Nanobody variants against acylphosphatase

Target, acylphosphatase: MANNEKLTTVDYEVFGRVQGVFFRKYTQAEGKKLGLVGWVQNTEQGTVRGQLQGPNCKIQAMKAWLKNKGSPKSRIDKAEFSNEKDIQKLVFEDFTVRK

Starting nanobody (both chains numbered sequentially): QVQLQESGGGLVQAGGSLRLSCAASGFTLSRSAMGWYRQAPGKEREFVAWILISGITVYADSVKGRFTISRDNAKNTVYLQMNSLKPEDTAVYYCARYVSRRGSSYTYWGQGTQVTVSS

All structures here are predictions, and every binding outcome is inferred from them rather than measured.

1. Y59→F, in the nanobody's CDR2, scores about level with the starting design. Y59 hydrogen-bonds to target K78 through its backbone, and phenylalanine keeps that bond, so the tyrosine hydroxyl appears to add little. The start remains the running best.

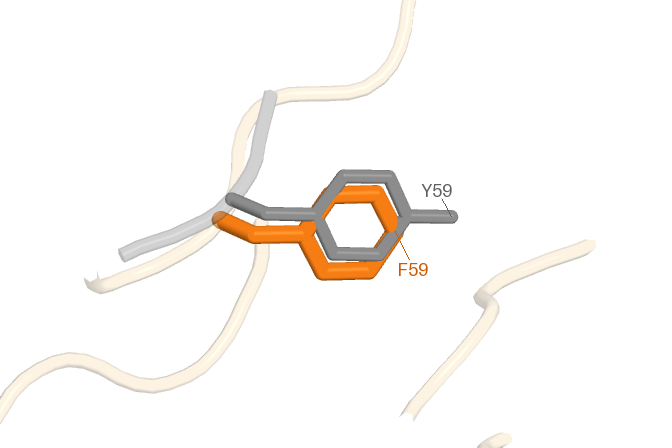
Y59→F, with the old side chain gray and the new one orange; target residues, blue in close-ups, are too distant to appear here. The close-ups each come from a single predicted structure, whose polar contacts are dashed; the text goes by what most predictions agree on, which may be fewer bonds.

2. L52→F comes out far behind in the prediction. This CDR2 leucine rests against target F15 and Q45, whereas the phenylalanine variant has no reliable pose. Both side chains are hydrophobic, so the likely problem is fitting a larger, rigid ring into the leucine's space.

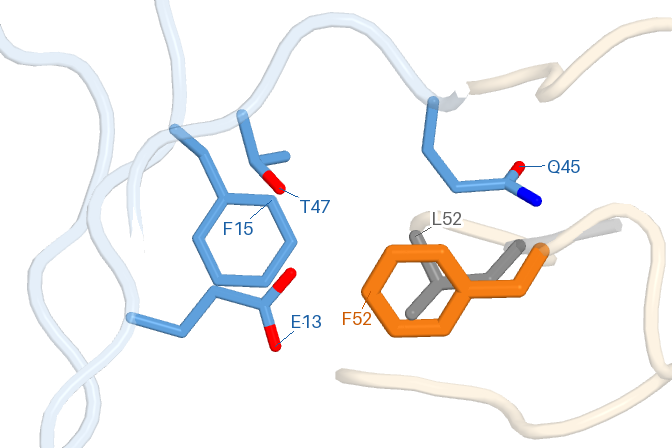
L52→F beside target E13, F15, Q45 and T47.

3. V58→N is a large predicted loss. In CDR2, the valine lies against target F15, K78 and E80; with asparagine, the nanobody cannot be placed with confidence. Lysine and glutamate have hydrocarbon stems beneath their charged tips, and together with F15 these probably form a patch that suits a nonpolar side chain better than an amide.

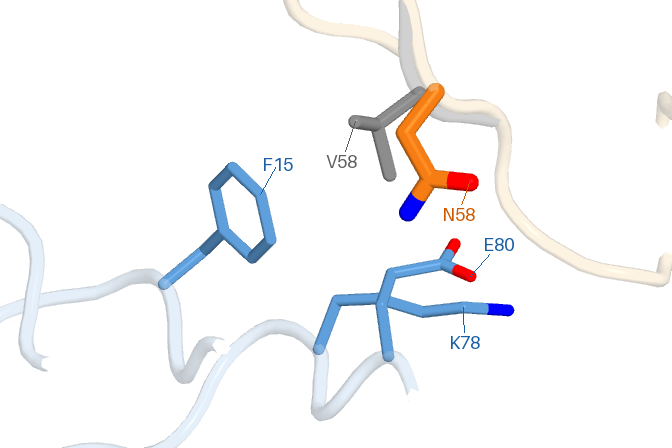
V58→N laid onto the earlier design's pose, with target F15, K78 and E80.

4. Y59→H leaves the prediction essentially unchanged and is not carried forward. Histidine makes the same backbone hydrogen bond to target K78 as tyrosine and phenylalanine. A main-chain contact can survive a change of side chain, which likely explains the tolerance for these different rings.

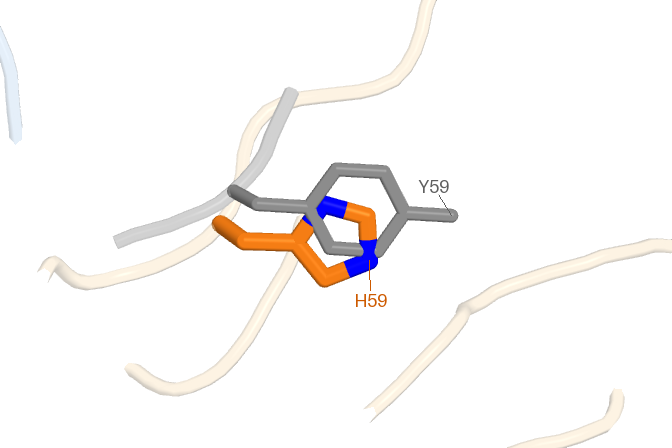
Y59→H, with no target residue near enough to draw.

5. L52→Q + V58→L scores far below the running best. Both original CDR2 residues touch target F15, and the variant has no dependable binding geometry. Glutamine brings a polar group toward that ring and leucine adds bulk, but this step cannot separate their effects.

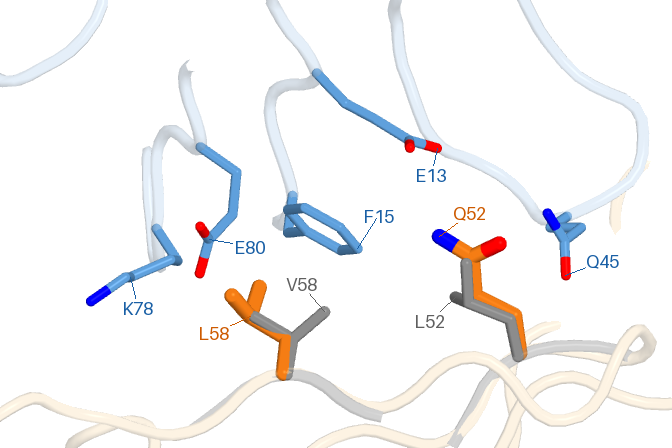
L52→Q + V58→L overlaid on the earlier pose, near target E13, F15, Q45, K78 and E80.

6. S100→T + G103→L, both in CDR3, is predicted to destabilize the complex greatly. Nanobody S100 hydrogen-bonds to target Q19 and the T43 backbone while touching E44, and nanobody G103 pairs backbone to backbone with target G20. The variant's placement is uncertain. Either swap could crowd a loop that lies this close to the target.

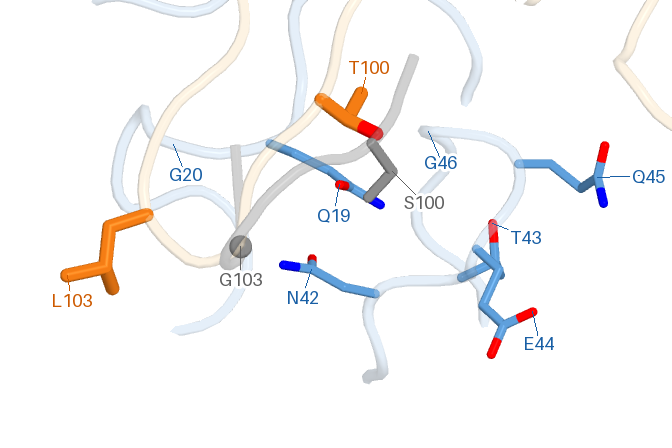
S100→T + G103→L with target Q19, G20 and the stretch from N42 to G46.

7. I53→V is roughly a tie, so the running best stays as it is. Like isoleucine, valine at this CDR2 position leans on target Q45 and hydrogen-bonds to it through the nanobody backbone. Isoleucine's extra carbon seems dispensable.

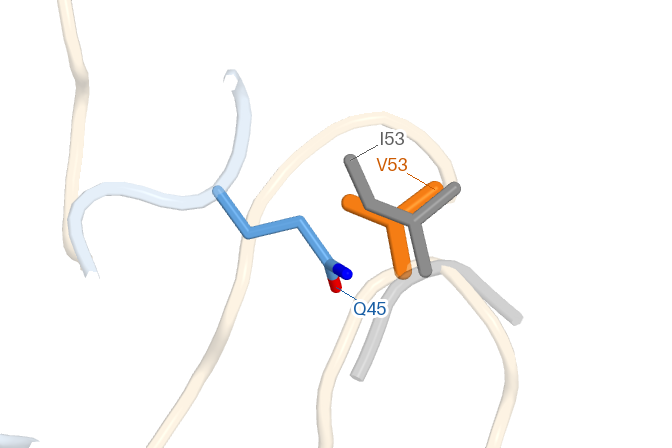
I53→V next to target Q45.

8. M34→T comes out behind in the prediction. This CDR1 methionine has no persistent contact with the target, yet the threonine variant lacks a well-defined pose, so the contacts do not explain the result. The position usually points into a nanobody's core, where a shorter, polar residue might support the loops less well.

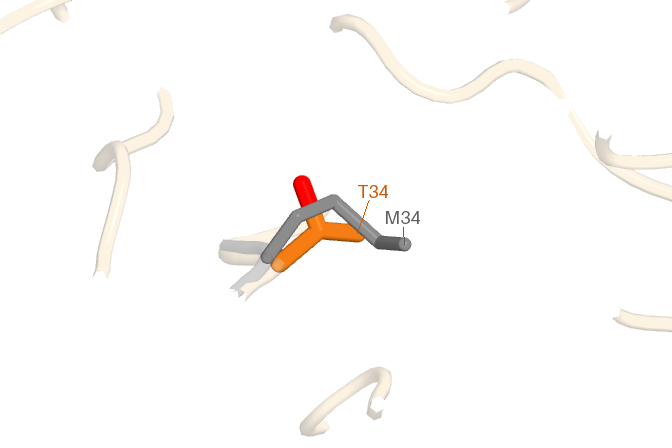
M34→T, with no target residue within drawing range.

9. S104→G gives a predicted loss. The CDR3 serine only grazes target Q19 and G20, but with glycine no trustworthy pose emerges. Since little direct contact is at stake, added loop flexibility is a plausible cause.

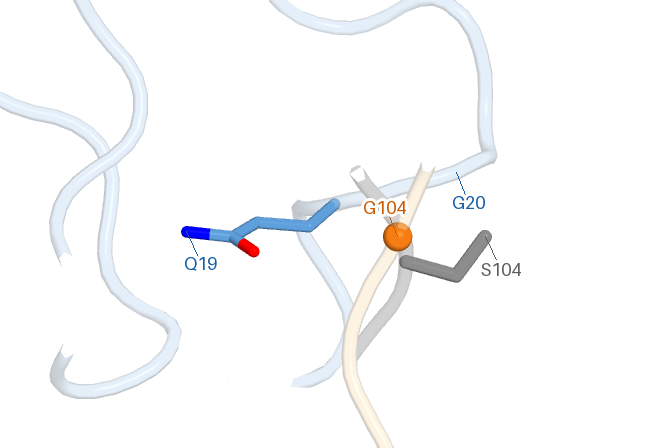
S104→G near target Q19 and G20.

10. G103→S scores below the running best. The glycine's backbone hydrogen-bonds to that of target G20, and the serine variant is too uncertain to show whether the bond survives. Glycine allows close approaches and unusual backbone angles, so even a small side chain may be unwelcome. That would also fit the leucine in step 6.

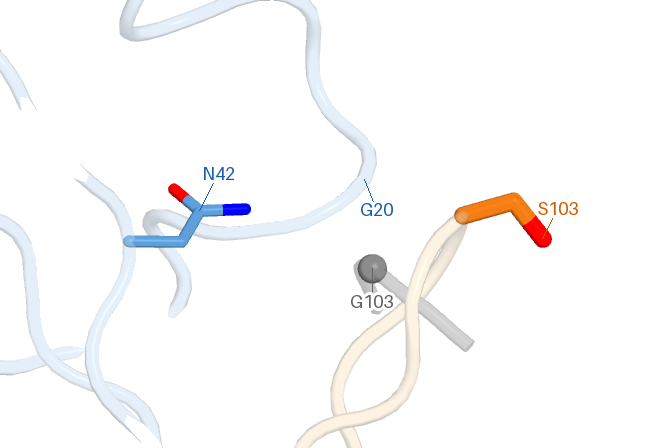
G103→S placed on the earlier pose, with target G20 and N42.

11. S100→R is predicted to destabilize the complex. The serine's contacts with target Q19, T43 and E44 give way to an unresolved binding mode. Arginine can donate hydrogen bonds and might seem a good partner for target E44, but it is probably too large for a site where a small hydroxyl fits.

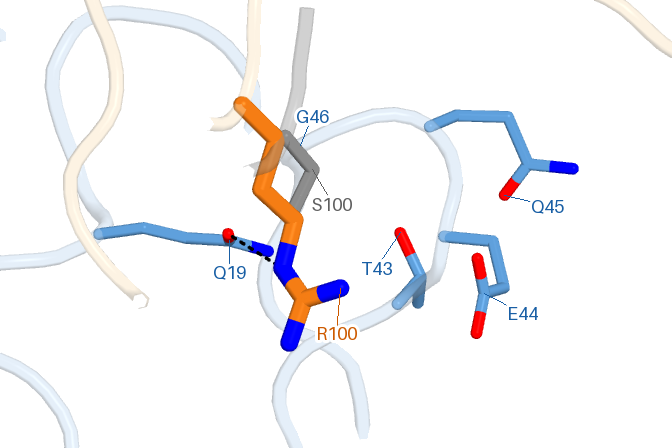
S100→R among target Q19, T43, E44, Q45 and G46.

12. L52→Q + V58→Y falls far behind in the prediction. The aliphatic pair on target F15 becomes an amide and a bulky ring, and the complex has no convincing arrangement. L52→Q is shared with step 5 and could account for both losses, but it is not tested alone.

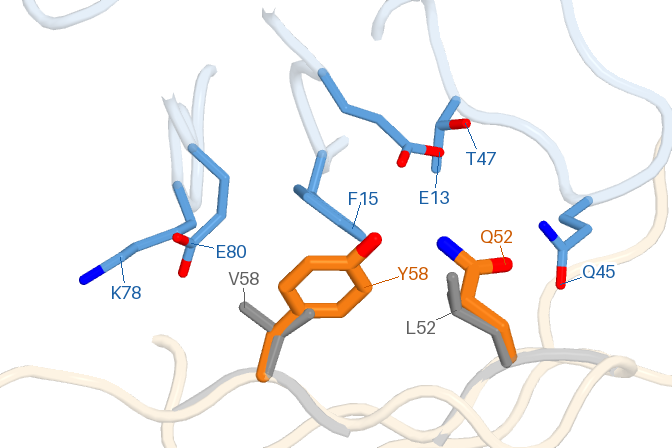
L52→Q + V58→Y superimposed on the earlier pose, with target E13, F15, Q45, T47, K78 and E80.

13. Y98→H scores far above the running best and takes its place. Tyrosine and histidine at this CDR3 position both just brush target Q45, so the local contact does not explain the gain. The changes appear elsewhere: nanobody Y37 adds a hydrogen bond to target R75, and nanobody W50 now touches target G16 and hydrogen-bonds to D77. The smaller ring may let this face of the nanobody settle more closely against the target's strands.

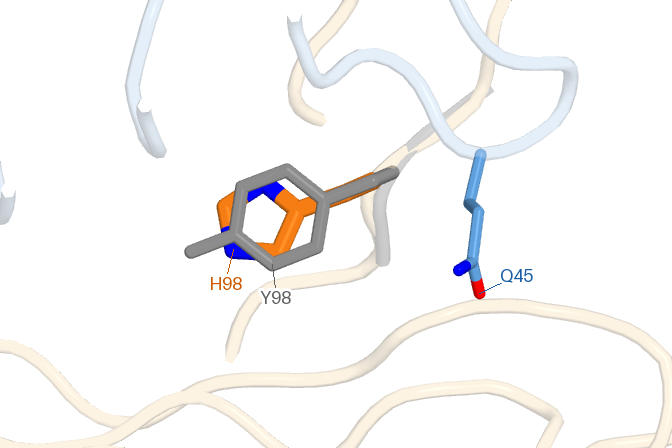
Y98→H with target Q45.

14. L52→F, now on the design carrying H98, is again a large predicted loss. Leucine's contacts with target F15 and Q45 are replaced by an unreliable pose, as in step 2. The same result in two backgrounds strengthens the inference that the ring fits poorly here.

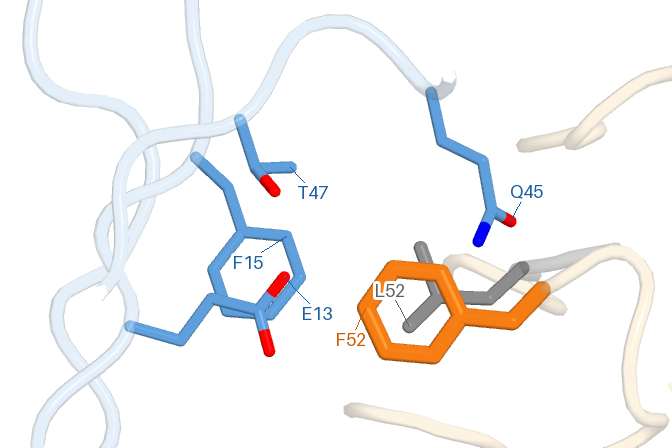
L52→F and the surrounding target residues E13, F15, Q45 and T47.

15. I53→S comes out ahead in the prediction and joins H98 in the running best. Serine keeps the backbone bond to target Q45 and trades isoleucine's packing for a side-chain hydrogen bond. In CDR1, the R31 backbone now bonds to that same glutamine and A33 rests against it, although nanobody S105 loses a hydrogen bond to the target G46 backbone. A small hydroxyl group plausibly suits the polar glutamine while leaving room for CDR1 to approach.

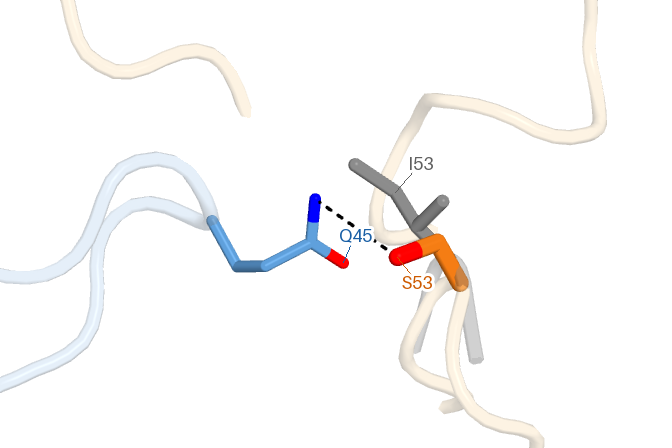
I53→S alongside target Q45.

16. W50→Q + Y59→D is predicted to destabilize the complex severely. The CDR2 tryptophan covers target F15, G16 and T47 and hydrogen-bonds to D77, while the nanobody's Y59 backbone bonds to target K78. No clear pose remains. Losing the broad indole surface is a likely cost, but aspartate also replaces a ring with a negative charge, so neither swap can take the blame alone.

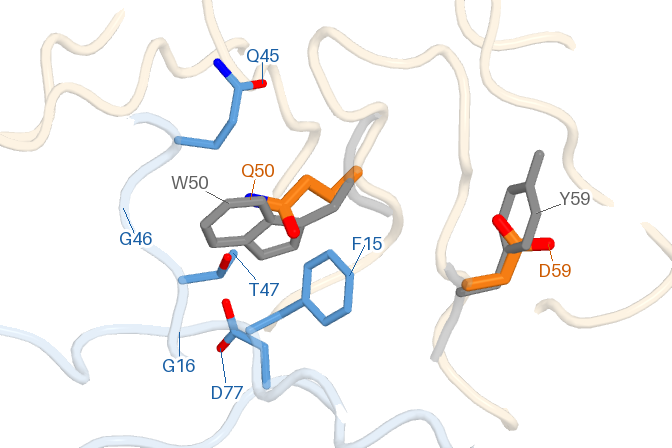
W50→Q + Y59→D mapped onto the earlier pose, with target F15, G16, Q45, G46, T47 and D77.

17. S32→Y + S105→L is a predicted gain, and both swaps enter the running best. In CDR1, tyrosine skims target Q45 just as serine does. In CDR3, leucine keeps the backbone-to-backbone bond with target Q19, gives up serine's other contacts there and settles against target G46. The nanobody's A33 backbone gains a hydrogen bond to target Q45, while its Y37 loses the bond to target R75 and its L52 leaves target Q45. The new contacts apparently outweigh the lost ones, though the credit cannot be divided between the swaps.

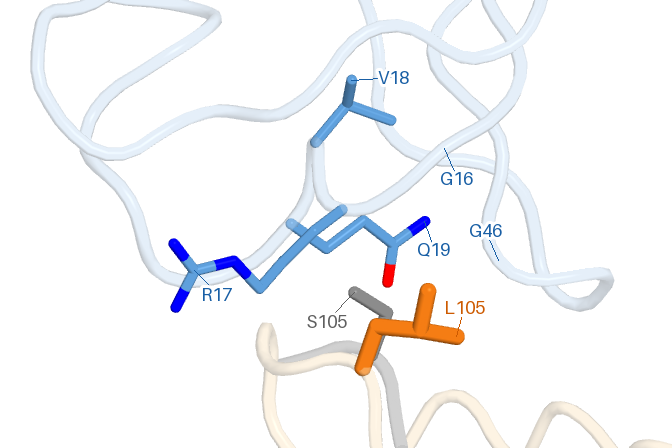
S105→L with target G16, R17, V18, Q19 and G46.

18. V58→K scores far below the running best. Valine sits against target F15, K78 and E80, while the lysine variant cannot be positioned reliably. Lysine could in principle pair with target E80, but it also brings a long, positive side chain near target K78. Along with the other swaps here, this suggests a preference for something compact and nonpolar.

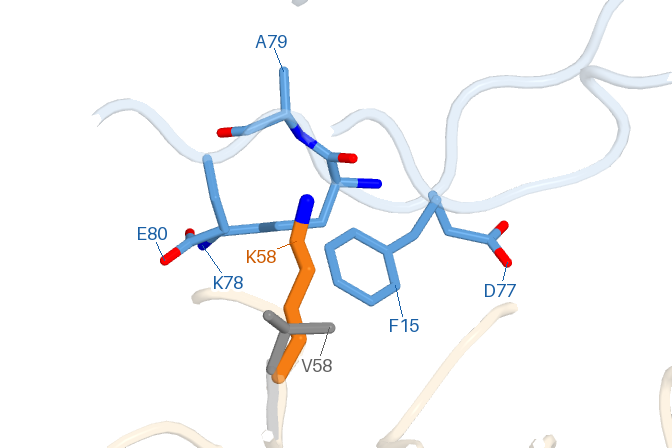
V58→K set onto the earlier pose, with target F15 and D77 through E80.

19. S53→T + I56→G, both in CDR2, comes out behind in the prediction and is not kept. Threonine retains serine's hydrogen bonds to target Q45 and adds packing, and nanobody L52 regains its contact with that residue. However, nanobody R31 and A33 lose their hold on the glutamine, and glycine removes I56's light touch on target F15. The added methyl may displace CDR1, or the glycine may loosen CDR2; the paired swaps leave this open.

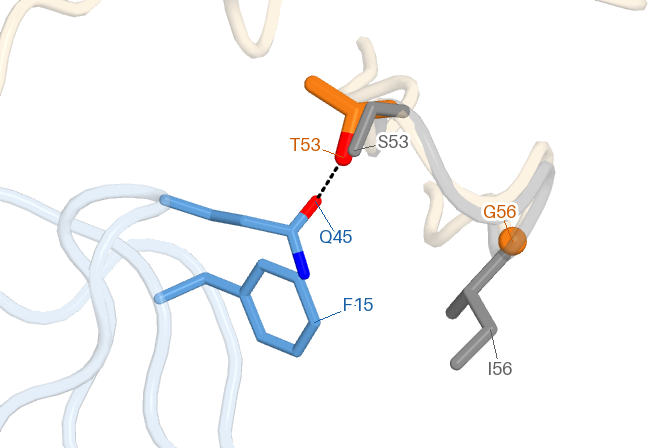
S53→T + I56→G near target F15 and Q45.

The overall best design carries S32→Y + I53→S + Y98→H + S105→L. It scores far above the start, and its interface is predicted with confidence.

Final nanobody: QVQLQESGGGLVQAGGSLRLSCAASGFTLSRYAMGWYRQAPGKEREFVAWILSSGITVYADSVKGRFTISRDNAKNTVYLQMNSLKPEDTAVYYCARHVSRRGSLYTYWGQGTQVTVSS

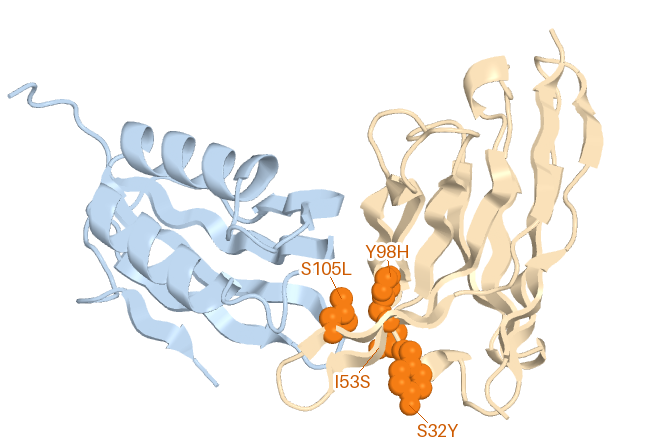
The whole final complex, with the target pale blue, the nanobody pale orange and the side chains that differ from the start as orange spheres.

Against the target's strands, the predictions favor a closely fitted hydrophobic group around F15: the nanobody's broad W50, aliphatic L52 and compact V58. Beside it, framework Y37 and F47 meet target D77, and framework D61 forms a salt bridge with target K78, though none of these framework positions is varied. Nanobody position 59 contributes through its backbone and accepts tyrosine, phenylalanine or histidine.

Against the target's loops, the predictions favor small residues and backbone hydrogen bonds. Nanobody S53 shares target Q45 with CDR1 residues R31 and A33, while CDR3 residues S100 and G103 hold target Q19, T43 and G20. Histidine is strongly preferred to tyrosine at nanobody position 98 despite little direct contact, and the nanobody's Y32 and L105 are favored as a pair.

On the nanobody, the predictions argue against phenylalanine at 52, polar or charged residues at 58, larger side chains at 100 or 103, glycine at 104 and threonine at 34.